# Designing a minibinder against a Bifidobacterium acetyltransferase

The surface covered by this binder was a patch of helix and neighbouring loops on a GCN5 family acetyltransferase from Bifidobacterium. It offered small nonpolar side chains, a methionine and exposed backbone, with charged residues around them.

Target sequence: MIRIMTPDDYDAVHACWMACTGMGLNTIDDSREGITRYLQRNPTTCFVHEADDGAITGSILAGHDGRRRYIYHTAVNPERQHQGIGTALVNAALHALANEGIIKVALVAFAHNDAGNAFWQRLGFSARDDLTYRNKALREINRIDT

Starting minibinder, 76 residues: MEPRTVSLANLRAMLRGYELAVARGAGISVEIVEPPDGAGRVVVRIEVAEDPSDVTPEERARRREELRELREALEQ

Folding the sequences together gives this model.
């Protein structure tokens, strides 16, 4: 079952993220406080998958900067993958974004994440080769390696 | 630190997820604060290290075993 993520889901969702490779977690954005702040700003576009026994088995974060929506932290429990959970999470987020009037959604994935990039391509997320991605750290970043 | 309550199903899934993460090098440890009782209640402390580079293979194996043992105890 797909439902809105709330701050009470953090511990279960965080464990799910840690179980997955390629998440790119850090100690500030992905702390309880950071995620609570994100959910407060994006109360209708972040979802979890809940298994029949009530366990959290997947997540998707979607948010916006006032112009476009971004997808983050799409994760499925490695032992529950290939059962359509990831697709269901993406469809729920896209539906919610469309209901808010958003017409385009963007994401980034590590270039070497073949499975993730194949998943996004299959769902119609086209790669752009005419853009340069740039970022700048505004403070020291401490990664949580997954 | 304020304790938080999760369902037993979620705790078991979390412990399995952390076991997988430790196997891949994550700096996660678990401490049993209050052992399981007959009603399925347990209190644990879970710590996620910012820099796992100091965790030896032996300590990593120990942490994986601790996570597995707690998860199995909760299945009884």
């Amino acid at each position: 079952m797909i439902r809105i993520m709330t701050p009470d889901d953090y511990d279960a969702v965080h464990a799910c993220w840690m179980a997955c490779t390629g998440m790119g977690l850090n100690t500030i954005d992905d702390s309880r406080e950071g995620i609570t702040r994100y959910l407060q700003r994006n109360p209708t576009t972040c979802f979890v998958h809940e298994a029949d026994d009530g366990a959290i088995t997947g997540s998707i974060l979607a948010g916006h900067d006032g112009r476009r929506r971004y997808i983050y932290h799409t994760a499925v429990n490695p032992e529950r993958q290939h059962q359509g959970i990831g697709t269901a999470l993406v469809n729920a987020a896209l539906h919610a974004l469309a209901n808010e009037g958003i017409i385009k959604v963007a994401l980034v994935a590590f270039a070497h994440n073949d499975a993730g990039n194949a998943f996004w391509q299959r769902l119609g997320f086209s790669a752009r080769d005419d853009l340069t991605y740039r970022n700048k750290a505004l403070r020291e970043i401490n990664r949580i390696d997954t | 630190m304020e304790p938080r309550t999760v369902s037993l199903a979620n705790l078991r899934a979390m412990l399995r997820g952390y076991e997988l993460a430790v196997a891949r090098g994550a700096g996660i440890s678990v401490e049993i604060v209050e052992p399981p009782d007959g009603a399925g209640r347990v209190v644990v402390r879970i710590e996620v290290a910012e820099d796992p580079s100091d965790v030896t293979p032996e300590e990593r194996a120990r942490r994986r075993e601790e996570l597995r043992e707690l998860r199995e105890a909760l299945e009884q």

All structures and outcomes below came from a structural model, and they remain plausible but untested predictions. Each round altered the parent, meaning the best design up to that point.

## Round 1: A9E

Binder Ala9, in the first helix, rested against target Asp53. Here is what A9E did in the model: it lowered affinity. Glu9 still met Asp53, while binder Asn10 lost touch with target Ala55. Placing one carboxylate beside another was probably unfavorable.

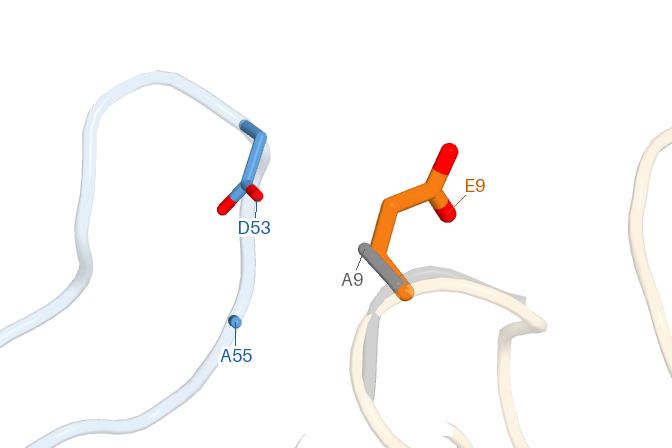
A9E beside target Asp53 and Ala55, with the old side chain gray, the new one orange and target residues blue. These views use one predicted model apiece and draw its polar contacts as dashes; a bond that most other predictions lack is treated as absent in the text.

## Round 2: R4W+R24Y

Binder Arg4, on the first strand, lay against target Arg32 despite their like charges. Binder Arg24, in the first helix, hydrogen-bonded to the backbone of target Met18 and Ala19 and touched Thr21. R4W+R24Y was predicted to render the binder far less potent than the parent. No reliable binding pose emerged, and this round could not divide the blame between the changes.

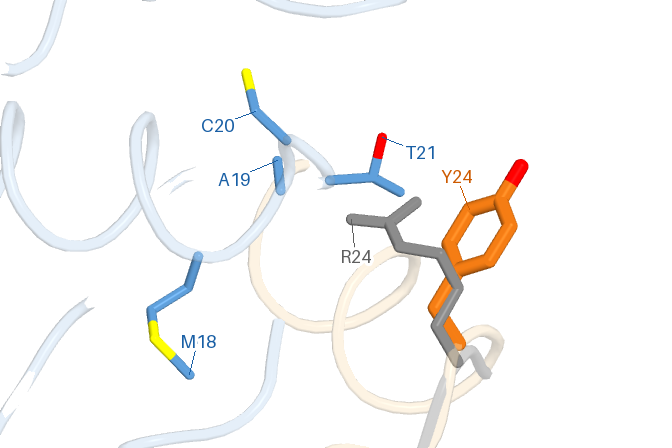
R24Y laid onto the parent's pose, with target Met18, Ala19, Cys20 and Thr21.

## Round 3: Y18S

Binder Tyr18, in the first helix, hydrogen-bonded to target His14 and leaned on Ala15 and Met18. When Y18S was modeled, it appeared to impair binding severely. The binder could not be placed with certainty. Serine keeps a hydroxyl, but presumably lacked the ring's reach and nonpolar surface.

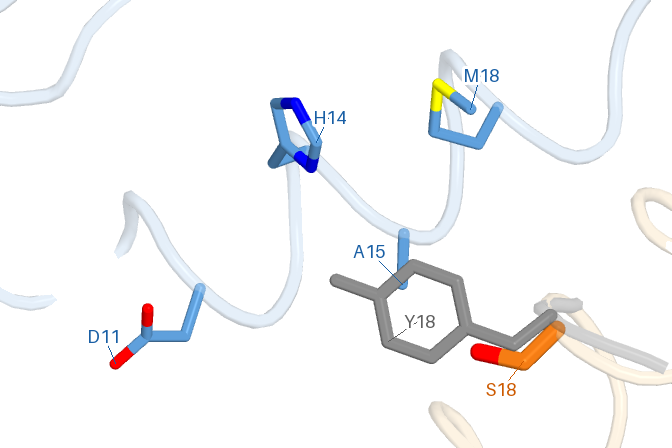
Y18S laid onto the parent's pose, with target Asp11, His14, Ala15 and Met18.

## Round 4: A21I

Binder Ala21, one helical turn further on, sat against target Met18. In this model, A21I appeared to leave the design much worse at binding. No dependable pose was found. A likely reading is that the space held a methyl group but not a branched side chain.

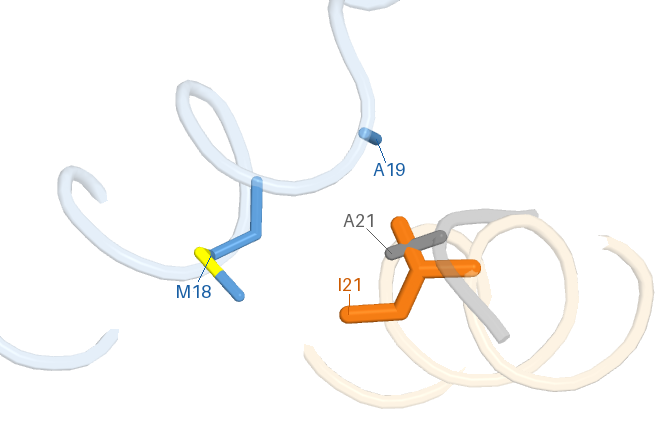
A21I beside target Met18 and Ala19.

## Round 5: R24E

R24E reversed the charge of binder Arg24, which bonded to the backbone of target Met18 and Ala19. The computed outcome for engagement of the target was a loss. Glu24 kept the contact with target Thr21 but not the hydrogen bonds, and binder Asn10 left target Ala55. Arginine can donate hydrogen bonds to backbone carbonyls and glutamate cannot, which may explain the result.

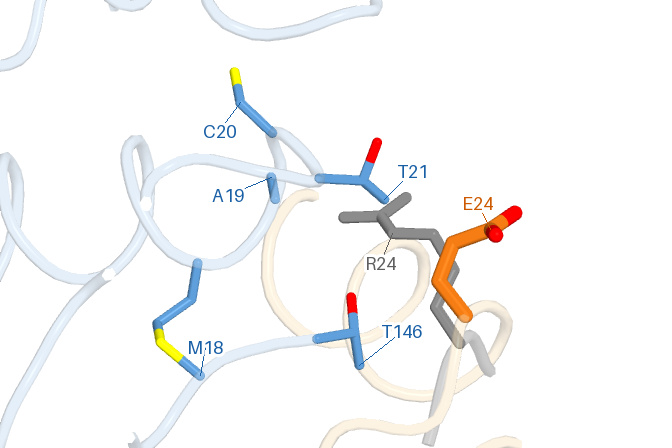
R24E with target Met18, Ala19, Cys20, Thr21 and Thr146.

## Round 6: N10R+V48I

Binder Asn10, in the first helix, touched target Ala12 and Ala55 and hydrogen-bonded to the backbone of Gly54 and Ile56. Binder Val48, on the third strand, grazed target His14, Met18 and Ile144. The predicted affinity conferred by N10R+V48I trailed the parent's.

Arg10 formed a salt bridge with target Glu50 and kept the Gly54 bond, but lost the Ile56 bond and approached the positive target Arg3. Ile48 stayed peripheral. The exchange at position 10 may have been a poor one, though it was not tested alone.

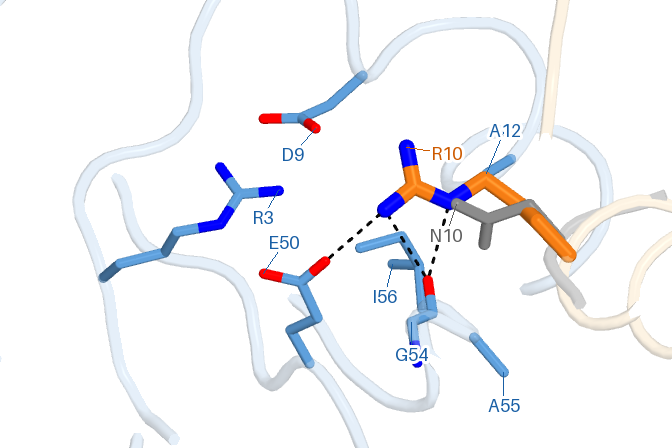
N10R among target Arg3, Asp9, Ala12, Glu50, Gly54, Ala55 and Ile56.

## Round 7: M1S+A49D

Binder Met1 and Ala49 were loop residues without stable target contacts. Here is what M1S+A49D did to predicted affinity: it raised it, and this design became the parent. Neither new residue engaged the target steadily, while binder Asn10 lost its contact with target Ala55 and binder Arg16 eased away from target Glu79. The contacts did not explain the gain, and neither change could be credited individually.

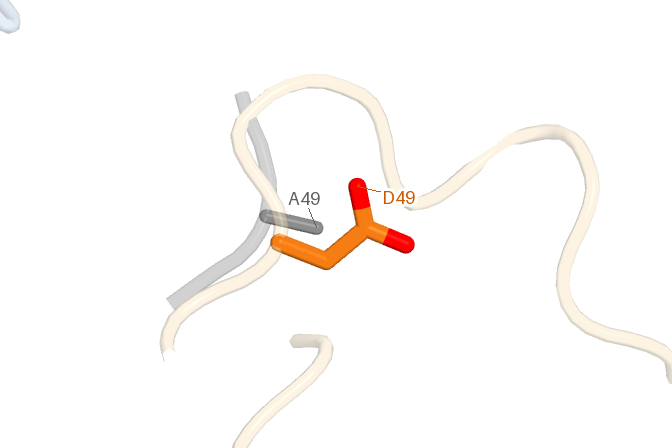
A49D, with no target residue near enough to draw.

## Round 8: N10D+Y18K

In the new parent, binder Asn10 touched target Ala12 and bonded to the Ile56 backbone, while binder Tyr18 rested on target Ala15. N10D+Y18K was expected to make the binder far less potent. The model gave no trustworthy pose. Aspartate lacks asparagine's hydrogen-bond donor and lysine lacks tyrosine's ring, so either could have contributed.

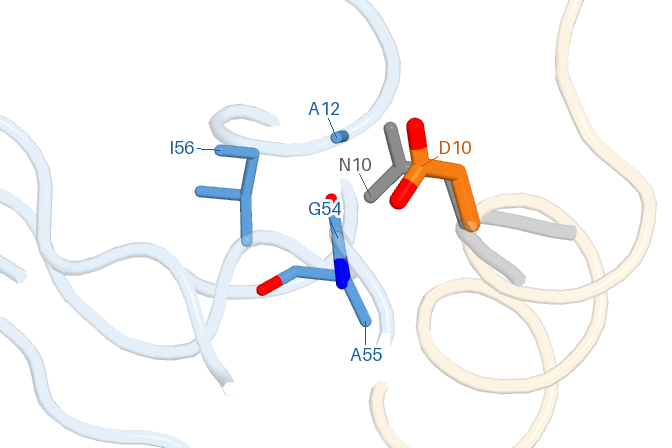
N10D laid onto the parent's pose, with target Ala12, Gly54, Ala55 and Ile56.

## Round 9: N10R+A13T

N10R+A13T replaced binder Asn10, the partner of target Ala12 and Ile56, and binder Ala13, a helix residue that only brushed target Ala55 and Asn77. Once modeled, the pair appeared to impair binding.

Thr13 settled against Ala55. Arg10 made salt bridges with target Asp9 and Glu50 and bonded to the Gly54 backbone, but again sat near target Arg3 and lacked the Ile56 bond. New salt bridges did not guarantee a better prediction.

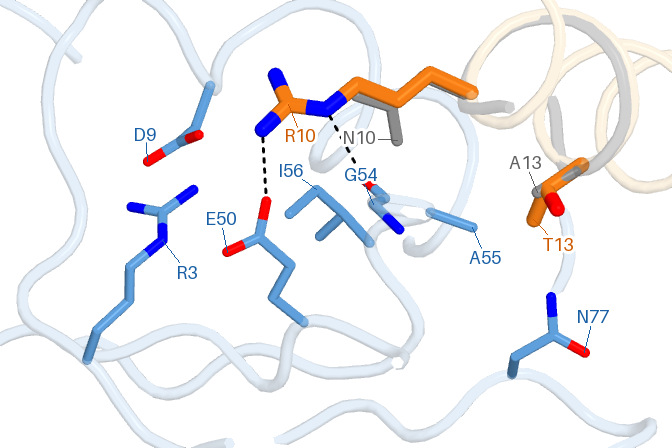
N10R+A13T with target Arg3, Asp9, Glu50, Gly54, Ala55, Ile56 and Asn77.

## Round 10: R24G

R24G removed the side chain of binder Arg24, which reached target Met18, Ala19 and Thr21. In this model, it left the design worse at binding. Gly24 had no lasting target contact. Since glycine adds no negative charge, the missing backbone hydrogen bonds seemed the simplest explanation shared with R24E.

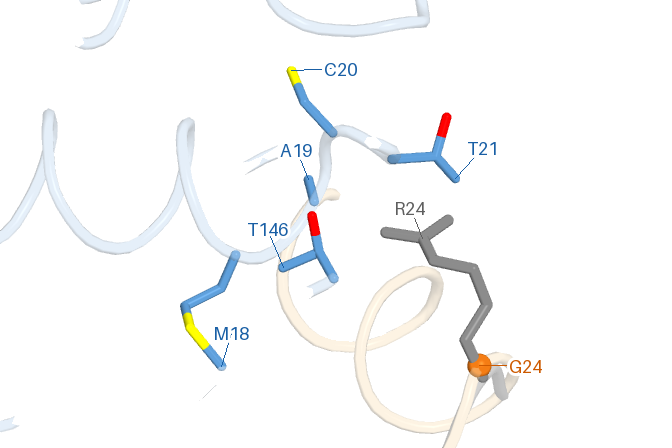
R24G with target Met18, Ala19, Cys20, Thr21 and Thr146.

## Round 11: R4W

R4W, now alone, replaced the binder arginine lying against target Arg32. The predicted outcome for engagement of the target was a large loss. No convincing pose remained, so this change might have sufficed to cause the result of round 2. Removing a like-charge pair can look attractive, but the rigid indole may not have fitted where flexible arginine did.

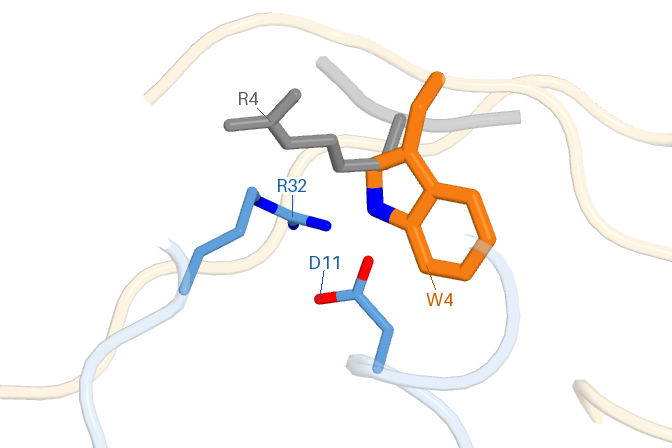
R4W beside target Asp11 and Arg32.

## Round 12: S53A

Binder Ser53 lay in a loop with no persistent target contact. The computed affinity conferred by S53A roughly equaled the parent's, and the parent was kept. Ala53 also stayed clear of the target, suggesting that the hydroxyl mattered little. Binder Arg16 regained close contact with target Glu79, without evident benefit.

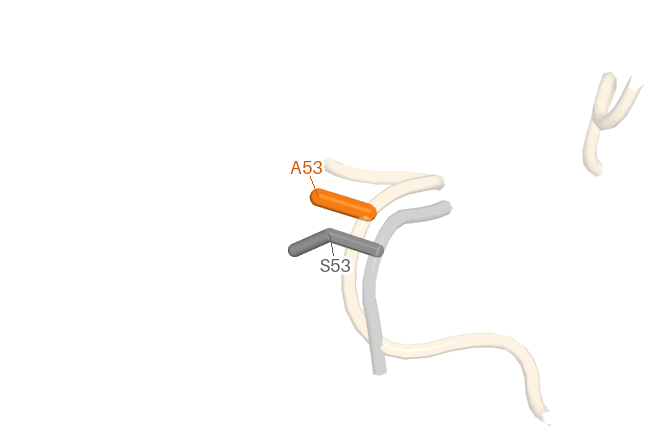
S53A, with no target residue near enough to draw.

## Round 13: R24W

R24W put an indole in place of binder Arg24, the donor to the backbone of target Met18 and Ala19. Here is what it did in the model: it lowered affinity sharply. Trp24 merely skimmed target Met18 and Thr146, although binder Arg16 drew closer to target Glu79. The backbone bonds were gone again, and awkward bulk may have added to the cost.

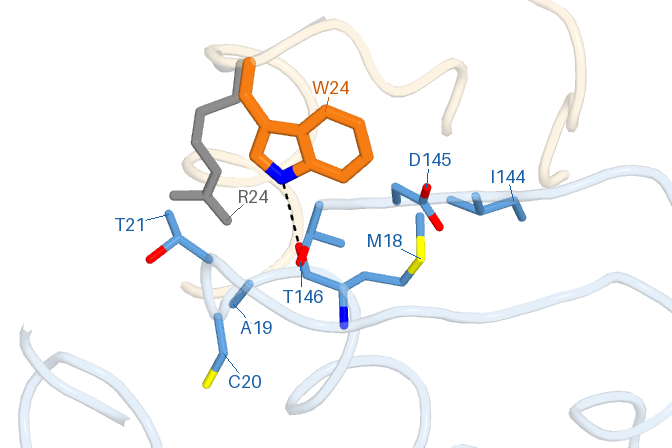
R24W with target Met18 through Thr21 and Ile144 through Thr146.

## Round 14: N10R+A13K

Binder Asn10 bonded to the target's Ile56 backbone, and binder Ala13 lightly touched target Ala55 and Asn77. N10R+A13K was predicted to render the binder much less potent. Its pose could not be established. Round 9 had retained a pose with the same Arg10, so the long, charged lysine was probably harder to accommodate than threonine in that setting.

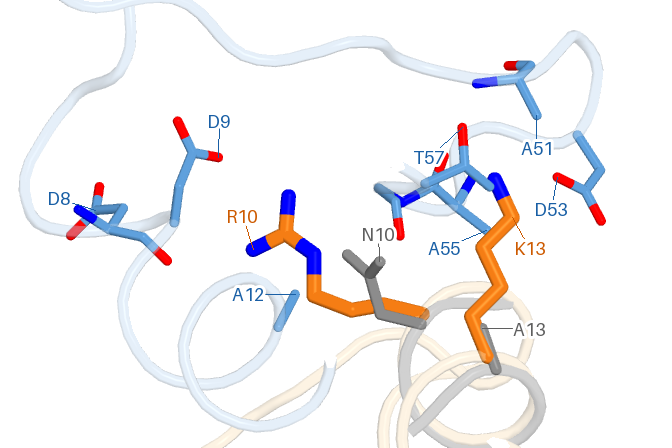
N10R+A13K laid onto the parent's pose, with target residues including Asp9, Ala12, Asp53, Ala55 and Ile56.

## Round 15: V48E

Binder Val48 made only glancing contact with target His14. When V48E was modeled, it appeared to leave binding essentially unaffected, and it was not carried forward. Glu48 brushed target His14, Met18 and Ile144. Binder Glu50 lost target Thr27, while binder Arg16 moved against target Glu79. Position 48 seemed peripheral enough to tolerate a charge.

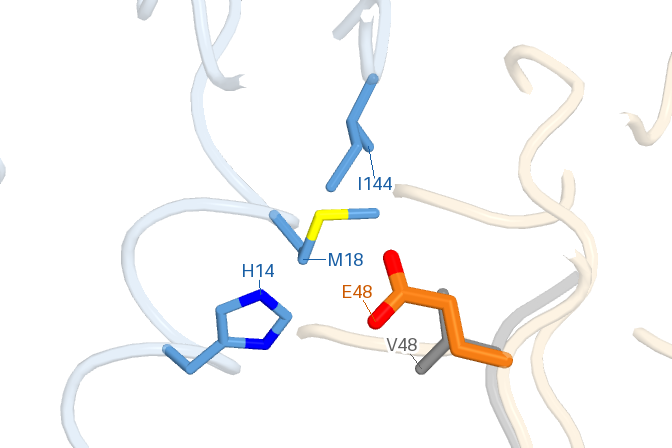
V48E with target His14, Met18 and Ile144.

## Round 16: D51G

Binder Asp51, another loop residue, had no regular partner on the target. In this model, D51G left the design about as good at binding as the parent, which stayed in place. Gly51 came faintly into contact with target Asn142 and Arg143, and binder Tyr18 regained target Met18. Apparently the aspartate contributed little.

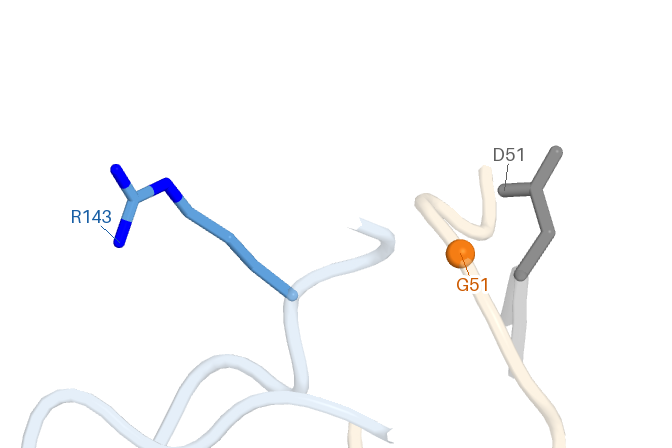
D51G near target Arg143.

## Round 17: G17N

Binder Gly17, in the first helix, scarcely reached target Ala15 and Ala19. The computed outcome of G17N for engagement of the target was an improvement, and the change was kept. Asn17 fitted against both alanines and hydrogen-bonded to target Asn77, while binder Leu20 gained contact with target Ala19. The asparagine probably filled space that glycine had left empty and brought its amide to a polar partner.

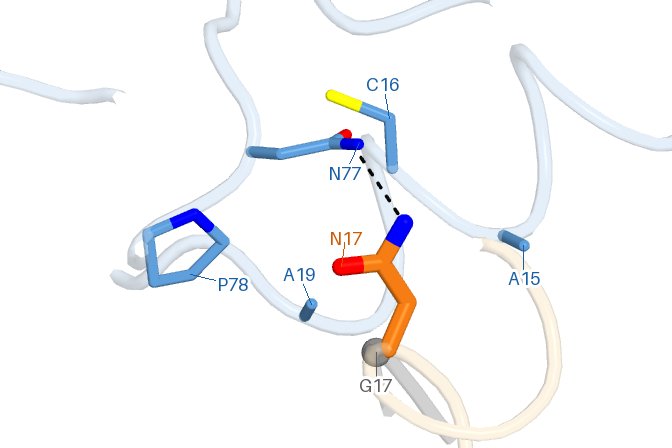
G17N with target Ala15, Cys16, Ala19, Asn77 and Pro78.

## What the target wants from a binder

The best design carried M1S+G17N+A49D. It had a confidently modeled interface and was predicted to bind far better than the starting design.

Final sequence: SEPRTVSLANLRAMLRNYELAVARGAGISVEIVEPPDGAGRVVVRIEVDEDPSDVTPEERARRREELRELREALEQ

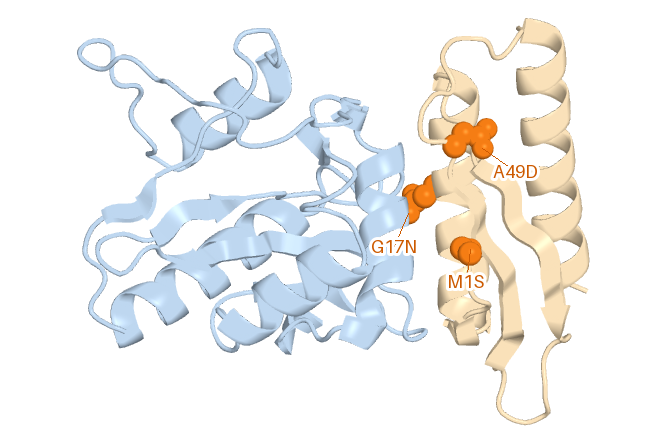
The final complex, with the target pale blue, the binder pale orange and side chains that differ from the start as orange spheres.

The binder's first helix carried most of the interface. The predictions favored asparagine at position 17, between target Ala15, Ala19 and Asn77, tyrosine at 18 over target Ala15, and a small residue at 21 against target Met18. At 24 they favored arginine, whose reach to the target's Met18 and Ala19 backbone was not reproduced by glutamate, glycine or tryptophan. Asparagine at 10, bonded to the target's Ile56 backbone, also seemed preferable, although its replacements always came with other changes.

Binder Met14, Leu20 and Ile28 supplied nonpolar contacts, and binder Arg16 formed a salt bridge with target Glu79, but none of these was varied. Binder positions 48, 51 and 53 tolerated the single changes tried. Ser1 and Asp49 were favored as a pair, for reasons the contacts did not reveal.

The predictions argued against glutamate at binder position 9 beside target Asp53, tryptophan at 4, added bulk at 21, and loss of the ring at 18. Overall, they favored closely fitted side chains and hydrogen bonds to the target's backbone, with added size rewarded where the interface appeared to have room.